Q: The target is a Cof subfamily hydrolase of the haloacid dehalogenase superfamily, from Bacteroidota: MDYRKKIGLVATDLDGTLLRRDHTISKEDWEMLEFLGEHDIIRVVATGRNFRKVKEVIPDHAPFDYVAFSSGAGIYDCRTNELLYKQNIPQDTVNTIVAQLMDKRLNFYLFRGIPENSYCWYYRGETICAEFERYYANHHEYASLLPDSGKLDDDACQFLVIFETTAEYLQLKHELEEHFDDIKVLRATSPLETGYVWMEIFHKEVSKGNAIKYICDLHKVPHQSTFSIGNDYNDTELLDFTSISYLVENGPEDMKPKYLKAPSNEESGFSYSIKNHLF

The starting minibinder has 91 residues: MSDFRISRAKERLIEEAKRKMRKRNGGFSLSAKERREIYREFFSPEEEDKLRALFRELMRMDPEDRAEILAKLPLAALSFLLDLFDEYERR

Backbone model:
Amino acid sequence: MDYRKKIGLVATDLDGTLLRRDHTISKEDWEMLEFLGEHDIIRVVATGRNFRKVKEVIPDHAPFDYVAFSSGAGIYDCRTNELLYKQNIPQDTVNTIVAQLMDKRLNFYLFRGIPENSYCWYYRGETICAEFERYYANHHEYASLLPDSGKLDDDACQFLVIFETTAEYLQLKHELEEHFDDIKVLRATSPLETGYVWMEIFHKEVSKGNAIKYICDLHKVPHQSTFSIGNDYNDTELLDFTSISYLVENGPEDMKPKYLKAPSNEESGFSYSIKNHLF
Amino acid sequence: MSDFRISRAKERLIEEAKRKMRKRNGGFSLSAKERREIYREFFSPEEEDKLRALFRELMRMDPEDRAEILAKLPLAALSFLLDLFDEYERR
Repeated sequence: MDYRKKIGLVATDLDGTLLRRDHTISKEDWEMLEFLGEHDIIRVVATGRNFRKVKEVIPDHAPFDYVAFSSGAGIYDCRTNELLYKQNIPQDTVNTIVAQLMDKRLNFYLFRGIPENSYCWYYRGETICAEFERYYANHHEYASLLPDSGKLDDDACQFLVIFETTAEYLQLKHELEEHFDDIKVLRATSPLETGYVWMEIFHKEVSKGNAIKYICDLHKVPHQSTFSIGNDYNDTELLDFTSISYLVENGPEDMKPKYLKAPSNEESGFSYSIKNHLF
Repeated sequence: MSDFRISRAKERLIEEAKRKMRKRNGGFSLSAKERREIYREFFSPEEEDKLRALFRELMRMDPEDRAEILAKLPLAALSFLLDLFDEYERR
């Protein structure tokens, strides 16, 4: 290689990575974001939050260039406030999955296609799930009962299925992956730290890593100039994509051997990690 | 010498000056010219010489060995070094 390039793009998760427990960005991290922009380093949020929920924690004037929201299913350009990219699950696949989940009498949420994916349908299956009901109570303004037919006339962004055990999650994941070749099944840790297992189902092309690749291709950022930082299993494809990849101290123990170690989100791990690799 | 230090008070004054410049330019990121004005205001010629020497030291190192030094530097010093790096790359 002729010479090392400086970092050209920085991608960060929000919850548990850039955001502290109180949902704020530290002064040090905010100043680092401003610094990155001054030096033409592209600043990307890569988050599981849908765009409405991003705006609840990130002010409009926050110094980012792009938001890859809904785990990479959508990308907003912050300079123009325009949707740059979307990837929904096609209608036929949506309806086939709905039929399977209803046949199994499982509880689930189905989120409308981007950009309307703040809104969802819900279906209550055979058993009561406390975490499902807690999610409903917090989001009911945006939720409608799934049509009795179980058939929708549009694409959709994602499913959410909540399980009490990892075994139940793995069973459904296996069945879905045998029947469909155009979806991706992601695991998320319960945001309430309850031990519940969250299954998210997206189109197979959706990932935080693919979203960052899209932005890199757009700006011709070489792979050796890519940096990311994350905190959870849903950051794996992001962290595996970038050349320089950090996991914060508060991340899962079994992920720590695979990535560079950052201080926790409460200790401005974002800023610390970036300083180590500026050039 | 492998490090460069400024007081916390000076760091705060630099960040305040940057915020004032961004207000004057309509909220945009500082240009290279605006960053040079910051450097001239807050770094003595001696401090600039130290940063140039540090830059030369860093460029003689393998990139992976720079991390410990870079991690300890204030943002204004990192900014100065990145501007030197960009000039170096254009040669």

Where does it sit?

A: Against target helices bearing acidic and hydrophobic side chains, and the neighbouring chain ends. All structures and binding outcomes here are computed, not measured. Each step is compared with the template, the best design so far.

Q: The first step is L58H, in helix 3, where leucine rests against target Phe279. Does it help or harm binding?

A: It is predicted to harm it. The binder shifts, and His58 makes a backbone hydrogen bond with target Tyr3 instead, probably a poor exchange for hydrophobic contact.

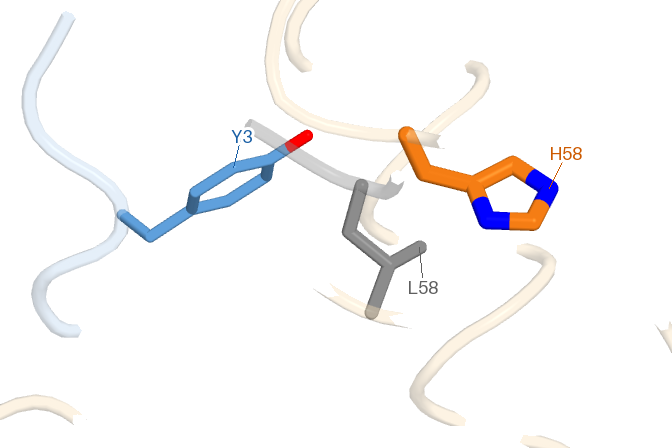
L58H near target Tyr3, with the old binder overlaid on the new pose (old side chain gray, new orange, target residues blue). Each close-up shows one of several predicted models, with close polar atoms joined by dashes; only those that persist from model to model count as bonds in the text.

Q: In helix 1, Lys18 pairs with target Glu38, and Arg22 with target Glu34 and Glu38. Would a K18F, R22K variant outcompete the template?

A: No, it would be expected to lose. Phe18 only grazes target Glu38, and Lys22 lies near the positive target Arg43. The lost salt bridges probably matter.

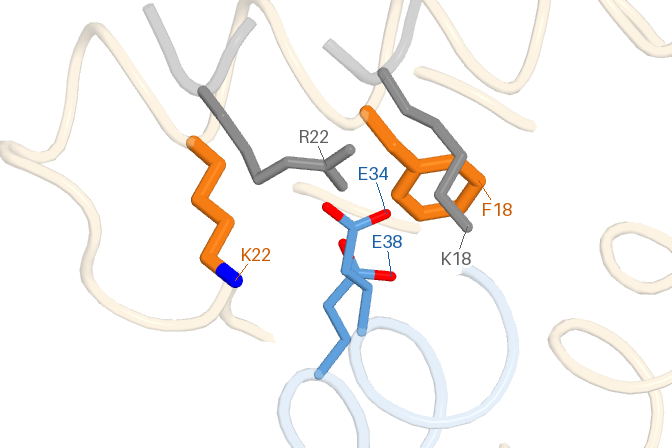
K18F and R22K with target Glu34 and Glu38.

Q: Leu70, in helix 4, touches target Phe279. What is expected of L70A?

A: Likely improved binding, so this becomes the template. Ala70 keeps that contact, and binder Leu78 now reaches the same ring. A smaller side chain may let it settle better.

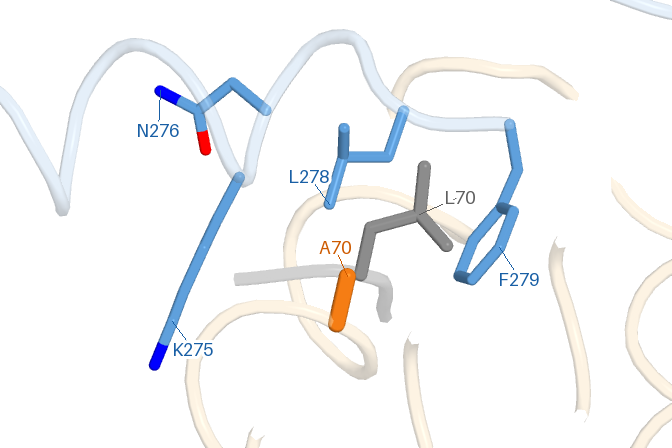
L70A with target Lys275, Asn276, Leu278 and Phe279.

Q: Binder Leu30, in a loop, leans on target Glu38. True or false: L30P would cost some binding.

A: False; predicted binding is retained, though the template stays. Pro30 hardly reaches that glutamate, suggesting the leucine contact is dispensable.

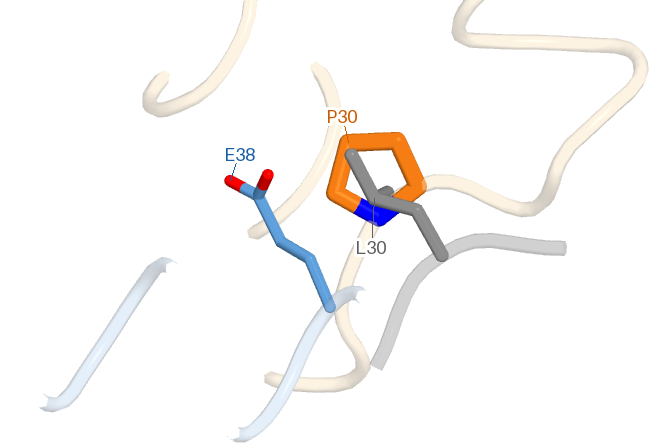
L30P beside target Glu38.

Q: Binder Glu15 sits near the like charges of target Glu34 and Glu38, which binder Arg22 pairs with. Is E15K with R22H better, worse or equivalent?

A: Equivalent in the predictions, so neither is kept. Lys15 forms a salt bridge with target Glu31 but nears target Lys27, while His22 hydrogen-bonds to target Glu38 in place of arginine's bridges. Gains and losses may cancel.

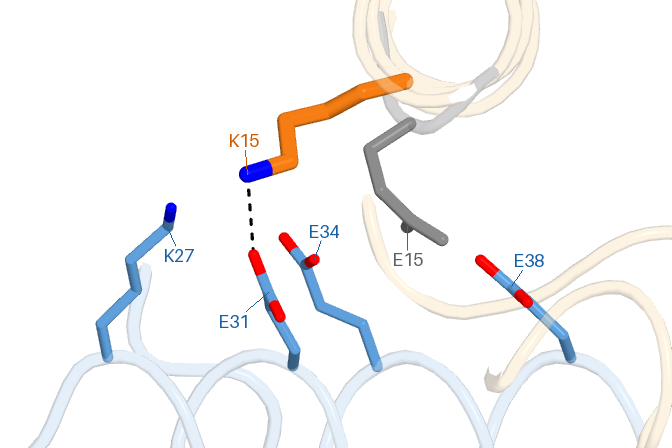
E15K with target Lys27, Glu31, Glu34 and Glu38.

Q: Binder Lys18 pairs with target Glu38, and Leu75, in helix 5, touches target Glu31 and Phe35. Does K18H with L75K help or harm?

A: It greatly harms predicted binding. His18 hydrogen-bonds to target Glu38 and Lys75 pairs with target Glu31, but the binder shifts. A charge beside target Phe35 may be costly, although neither replacement is isolated.

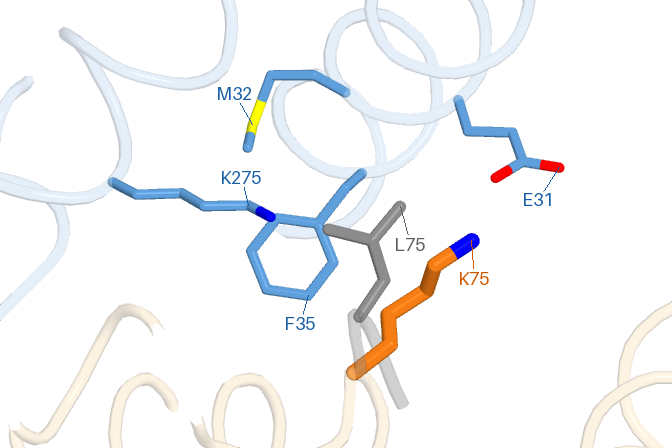
L75K with target Glu31, Met32, Phe35 and Lys275.

Q: Tyr39, in helix 2, grazes target His39; Leu82, in helix 5, nestles among target Phe35, His39 and Phe279. Would Y39S with L82S beat the template?

A: No, it is expected to lose badly. Ser39 has no lasting contact, and Ser82 keeps only a hydrogen bond to target His39. Lost hydrophobic packing is a likely cause, though the tyrosine may matter too.

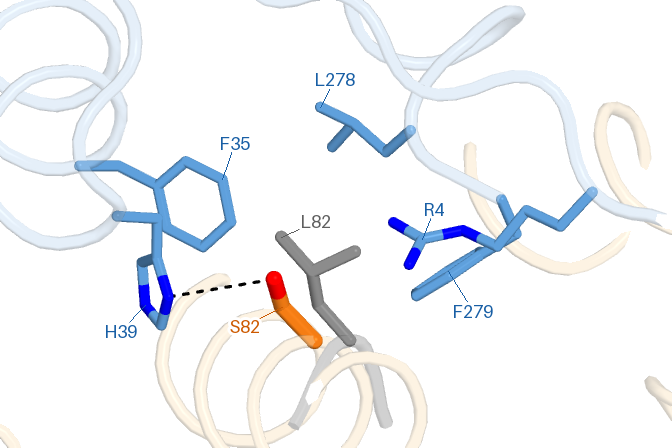
L82S with target Phe35, His39 and Phe279.

Q: Binder Leu30 touches target Glu38, and Arg66, in helix 4, lies against target Phe279. What is the outlook for L30R with R66M?

A: Severely impaired binding is predicted. The variant cannot be placed reliably, so contacts cannot explain why.

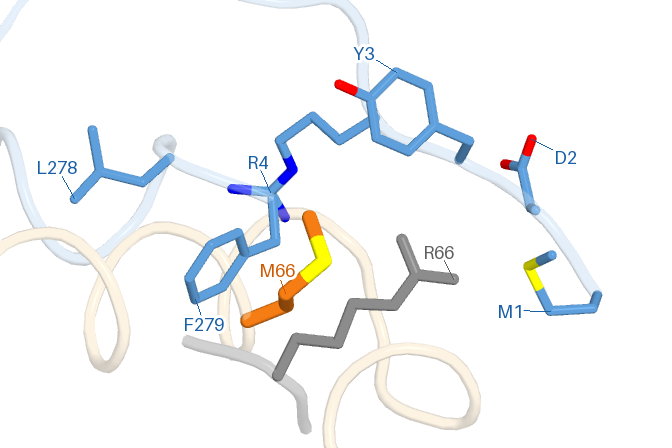
R66M overlaid on the template's pose, near target Tyr3, Arg4 and Phe279.

Q: True or false: L75F, replacing the leucine against target Glu31 and Phe35, would cost binding.

A: False; modelled binding holds level, and the template stays. Phe75 additionally reaches target Glu28, Met32 and Lys275. The ring apparently fits, but touching more brings no clear gain.

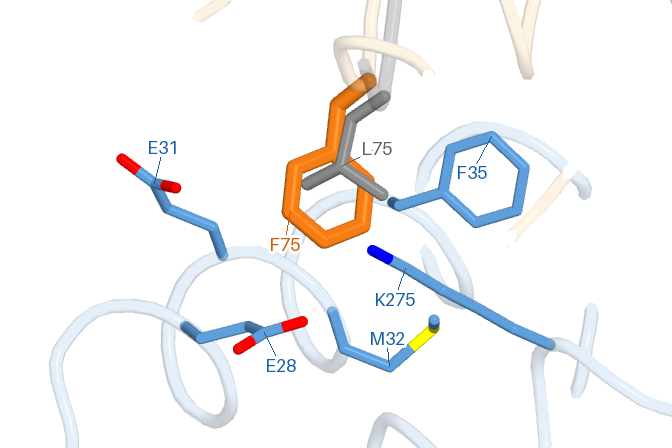
L75F with target Glu28, Glu31, Met32, Phe35 and Lys275.

Q: In the binder's loop, Ser29 skims target Gly37, Glu38 and Asp40, and Leu30 touches target Glu38. Is S29Y with L30P better, worse or equivalent?

A: A better binder by prediction, and both join the template. Tyr29 hydrogen-bonds to target Glu34 and Arg43 and covers target Gly37 and Glu38, while Pro30 makes little contact. Since L30P alone is neutral, tyrosine probably supplies the gain, perhaps aided by a stiffer loop.

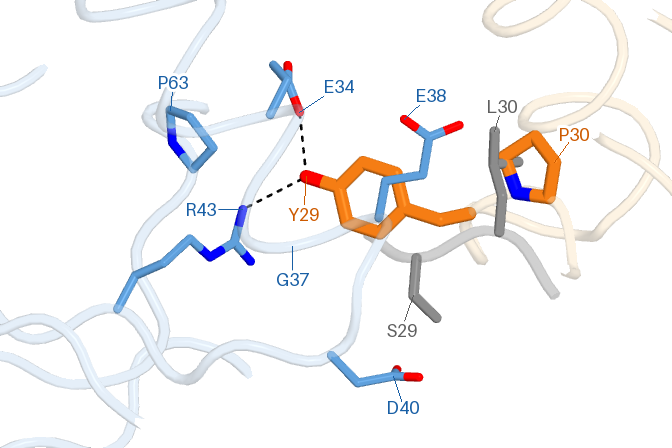
S29Y and L30P with target Glu34, Gly37, Glu38 and Arg43.

Q: Binder Leu75 still touches target Glu31 and Phe35. Does L75F help or harm this template?

A: Neither, really, in the predictions, so it is not kept. The ring makes the same wider contacts, and seems interchangeable with leucine.

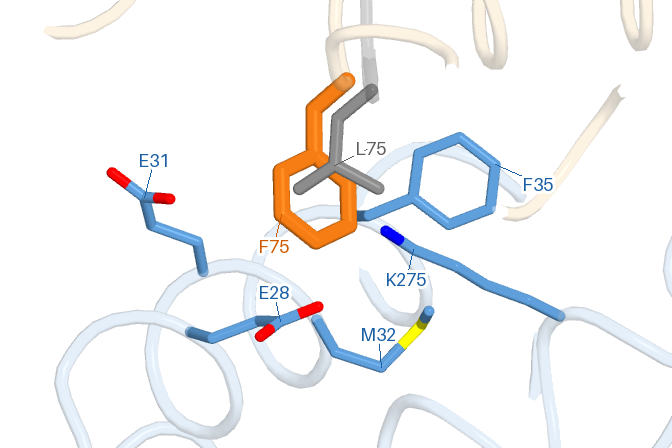
L75F amid target Glu28, Glu31, Met32, Phe35 and Lys275.

Q: Leu81 and Phe85, in helix 5, both press on target Phe279. Would L81E with F85L outcompete the template?

A: No, it is predicted to lose heavily, with no dependable pose. Adding charge and removing bulk around the target's ring may spoil its hydrophobic seat.

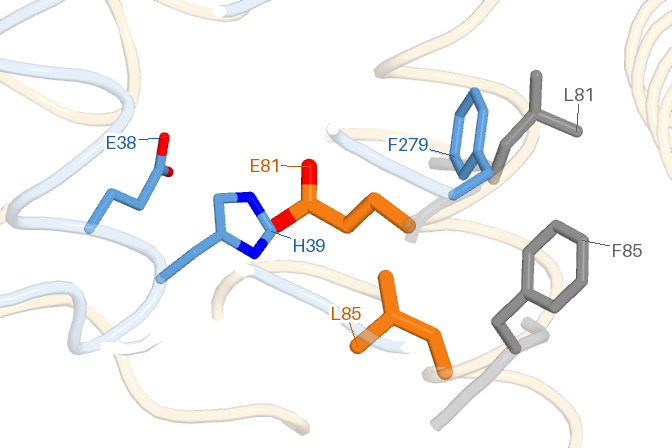
L81E and F85L overlaid on the template's pose, with target Glu38, His39 and Phe279.

Q: Binder Arg66 and Leu82 both touch target Phe279, the leucine also meeting target Phe35 and His39. What is expected of R66V with L82I?

A: Much weaker predicted binding, and no trustworthy placement. Both new residues branch close to the backbone, which may suit neither the helices nor the packing; their effects cannot be separated.

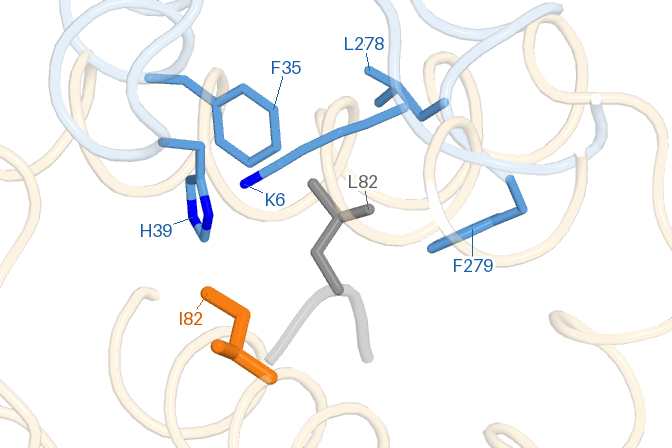
L82I overlaid on the template's pose, with target Phe35, His39 and Phe279.

Q: Asp83, in helix 5, only brushes target His39. True or false: D83S would cost binding.

A: True, and the predicted loss is large. Ser83 has no consistent partner on the target, but so small a change in contact does not explain the result.

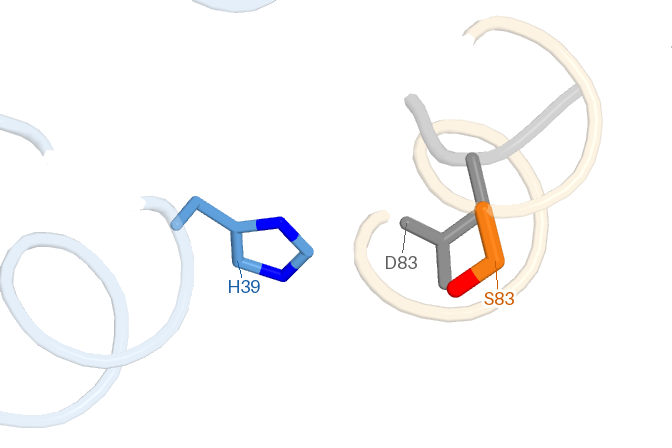
D83S beside target His39.

Q: Binder Ala70 touches target Phe279, and Leu82 meets target Phe35, His39 and Phe279. Is A70W with L82N better, worse or equivalent?

A: Far worse, as computed, with no reliable pose. Tryptophan may crowd the target's terminal ring, asparagine may be too polar for its surroundings, or both.

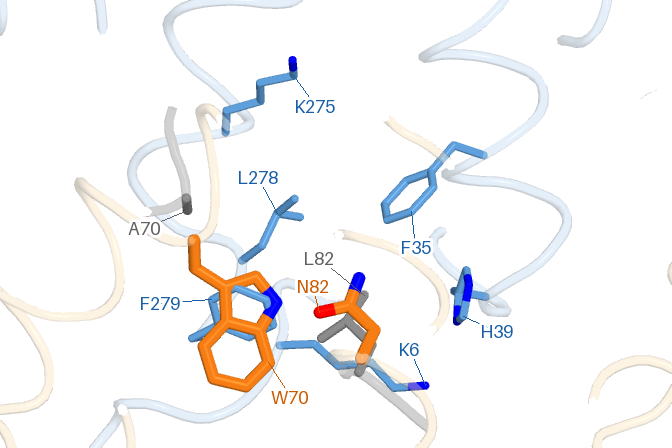
A70W and L82N overlaid on the template's pose, with target Phe35, His39 and Phe279.

Q: Ala71, in helix 4, scarcely reaches target Lys275, and binder Leu75 touches target Glu31 and Phe35. Does A71Q with L75F help or harm?

A: It helps predicted binding, and both are kept. Gln71 lies against target Tyr272 and Lys275, hydrogen-bonding to that tyrosine's backbone and to target Asn276. Phe75 makes its wider contacts again. As L75F alone is neutral, glutamine probably drives the gain, possibly together with the ring.

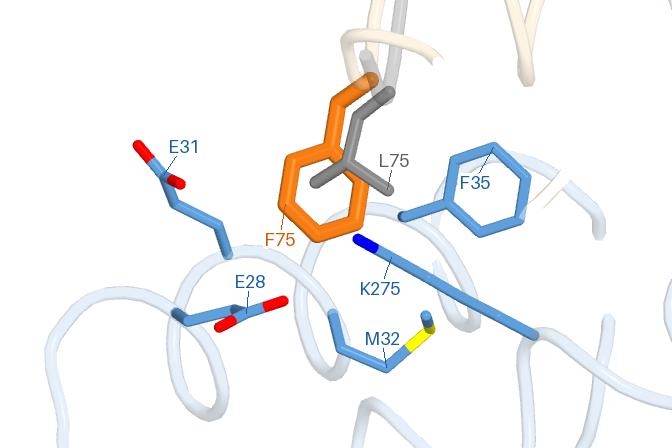
L75F against target Glu28, Glu31, Met32, Phe35 and Lys275.

Q: Which design is best overall?

A: The one carrying S29Y, L30P, L70A, A71Q and L75F, predicted to bind far better than the start: MSDFRISRAKERLIEEAKRKMRKRNGGFYPSAKERREIYREFFSPEEEDKLRALFRELMRMDPEDRAEIAQKLPFAALSFLLDLFDEYERR

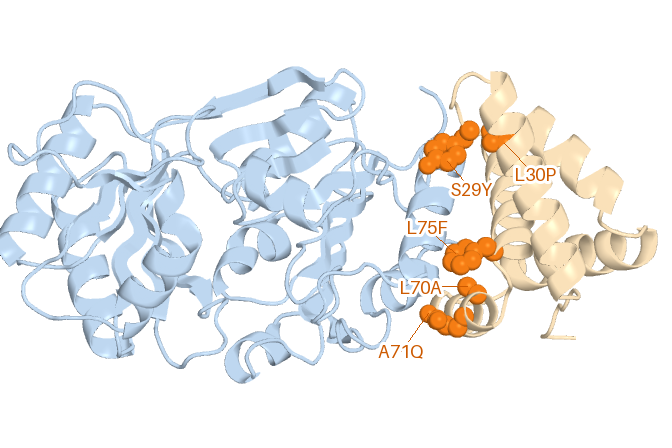
The final complex, with the target pale blue, the binder pale orange and the changed side chains as orange spheres.

Q: What does this target want from a binder?

A: The predictions favor a largely hydrophobic cradle for target Phe279, made from binder Leu58, Arg66, Leu78, Leu81, Leu82, Phe85 and a small Ala70. Binder position 75 accepts leucine or phenylalanine against target Phe35.

Around that core, they favor side chains that both pack and hydrogen-bond, like binder Tyr29 and Gln71, and positive charges at binder positions 18 and 22 facing target Glu38 and Glu34. They disfavor losing binder Asp83 or putting polar residues at binder positions 58, 75, 81 and 82, though the evidence for the last three comes only from paired replacements.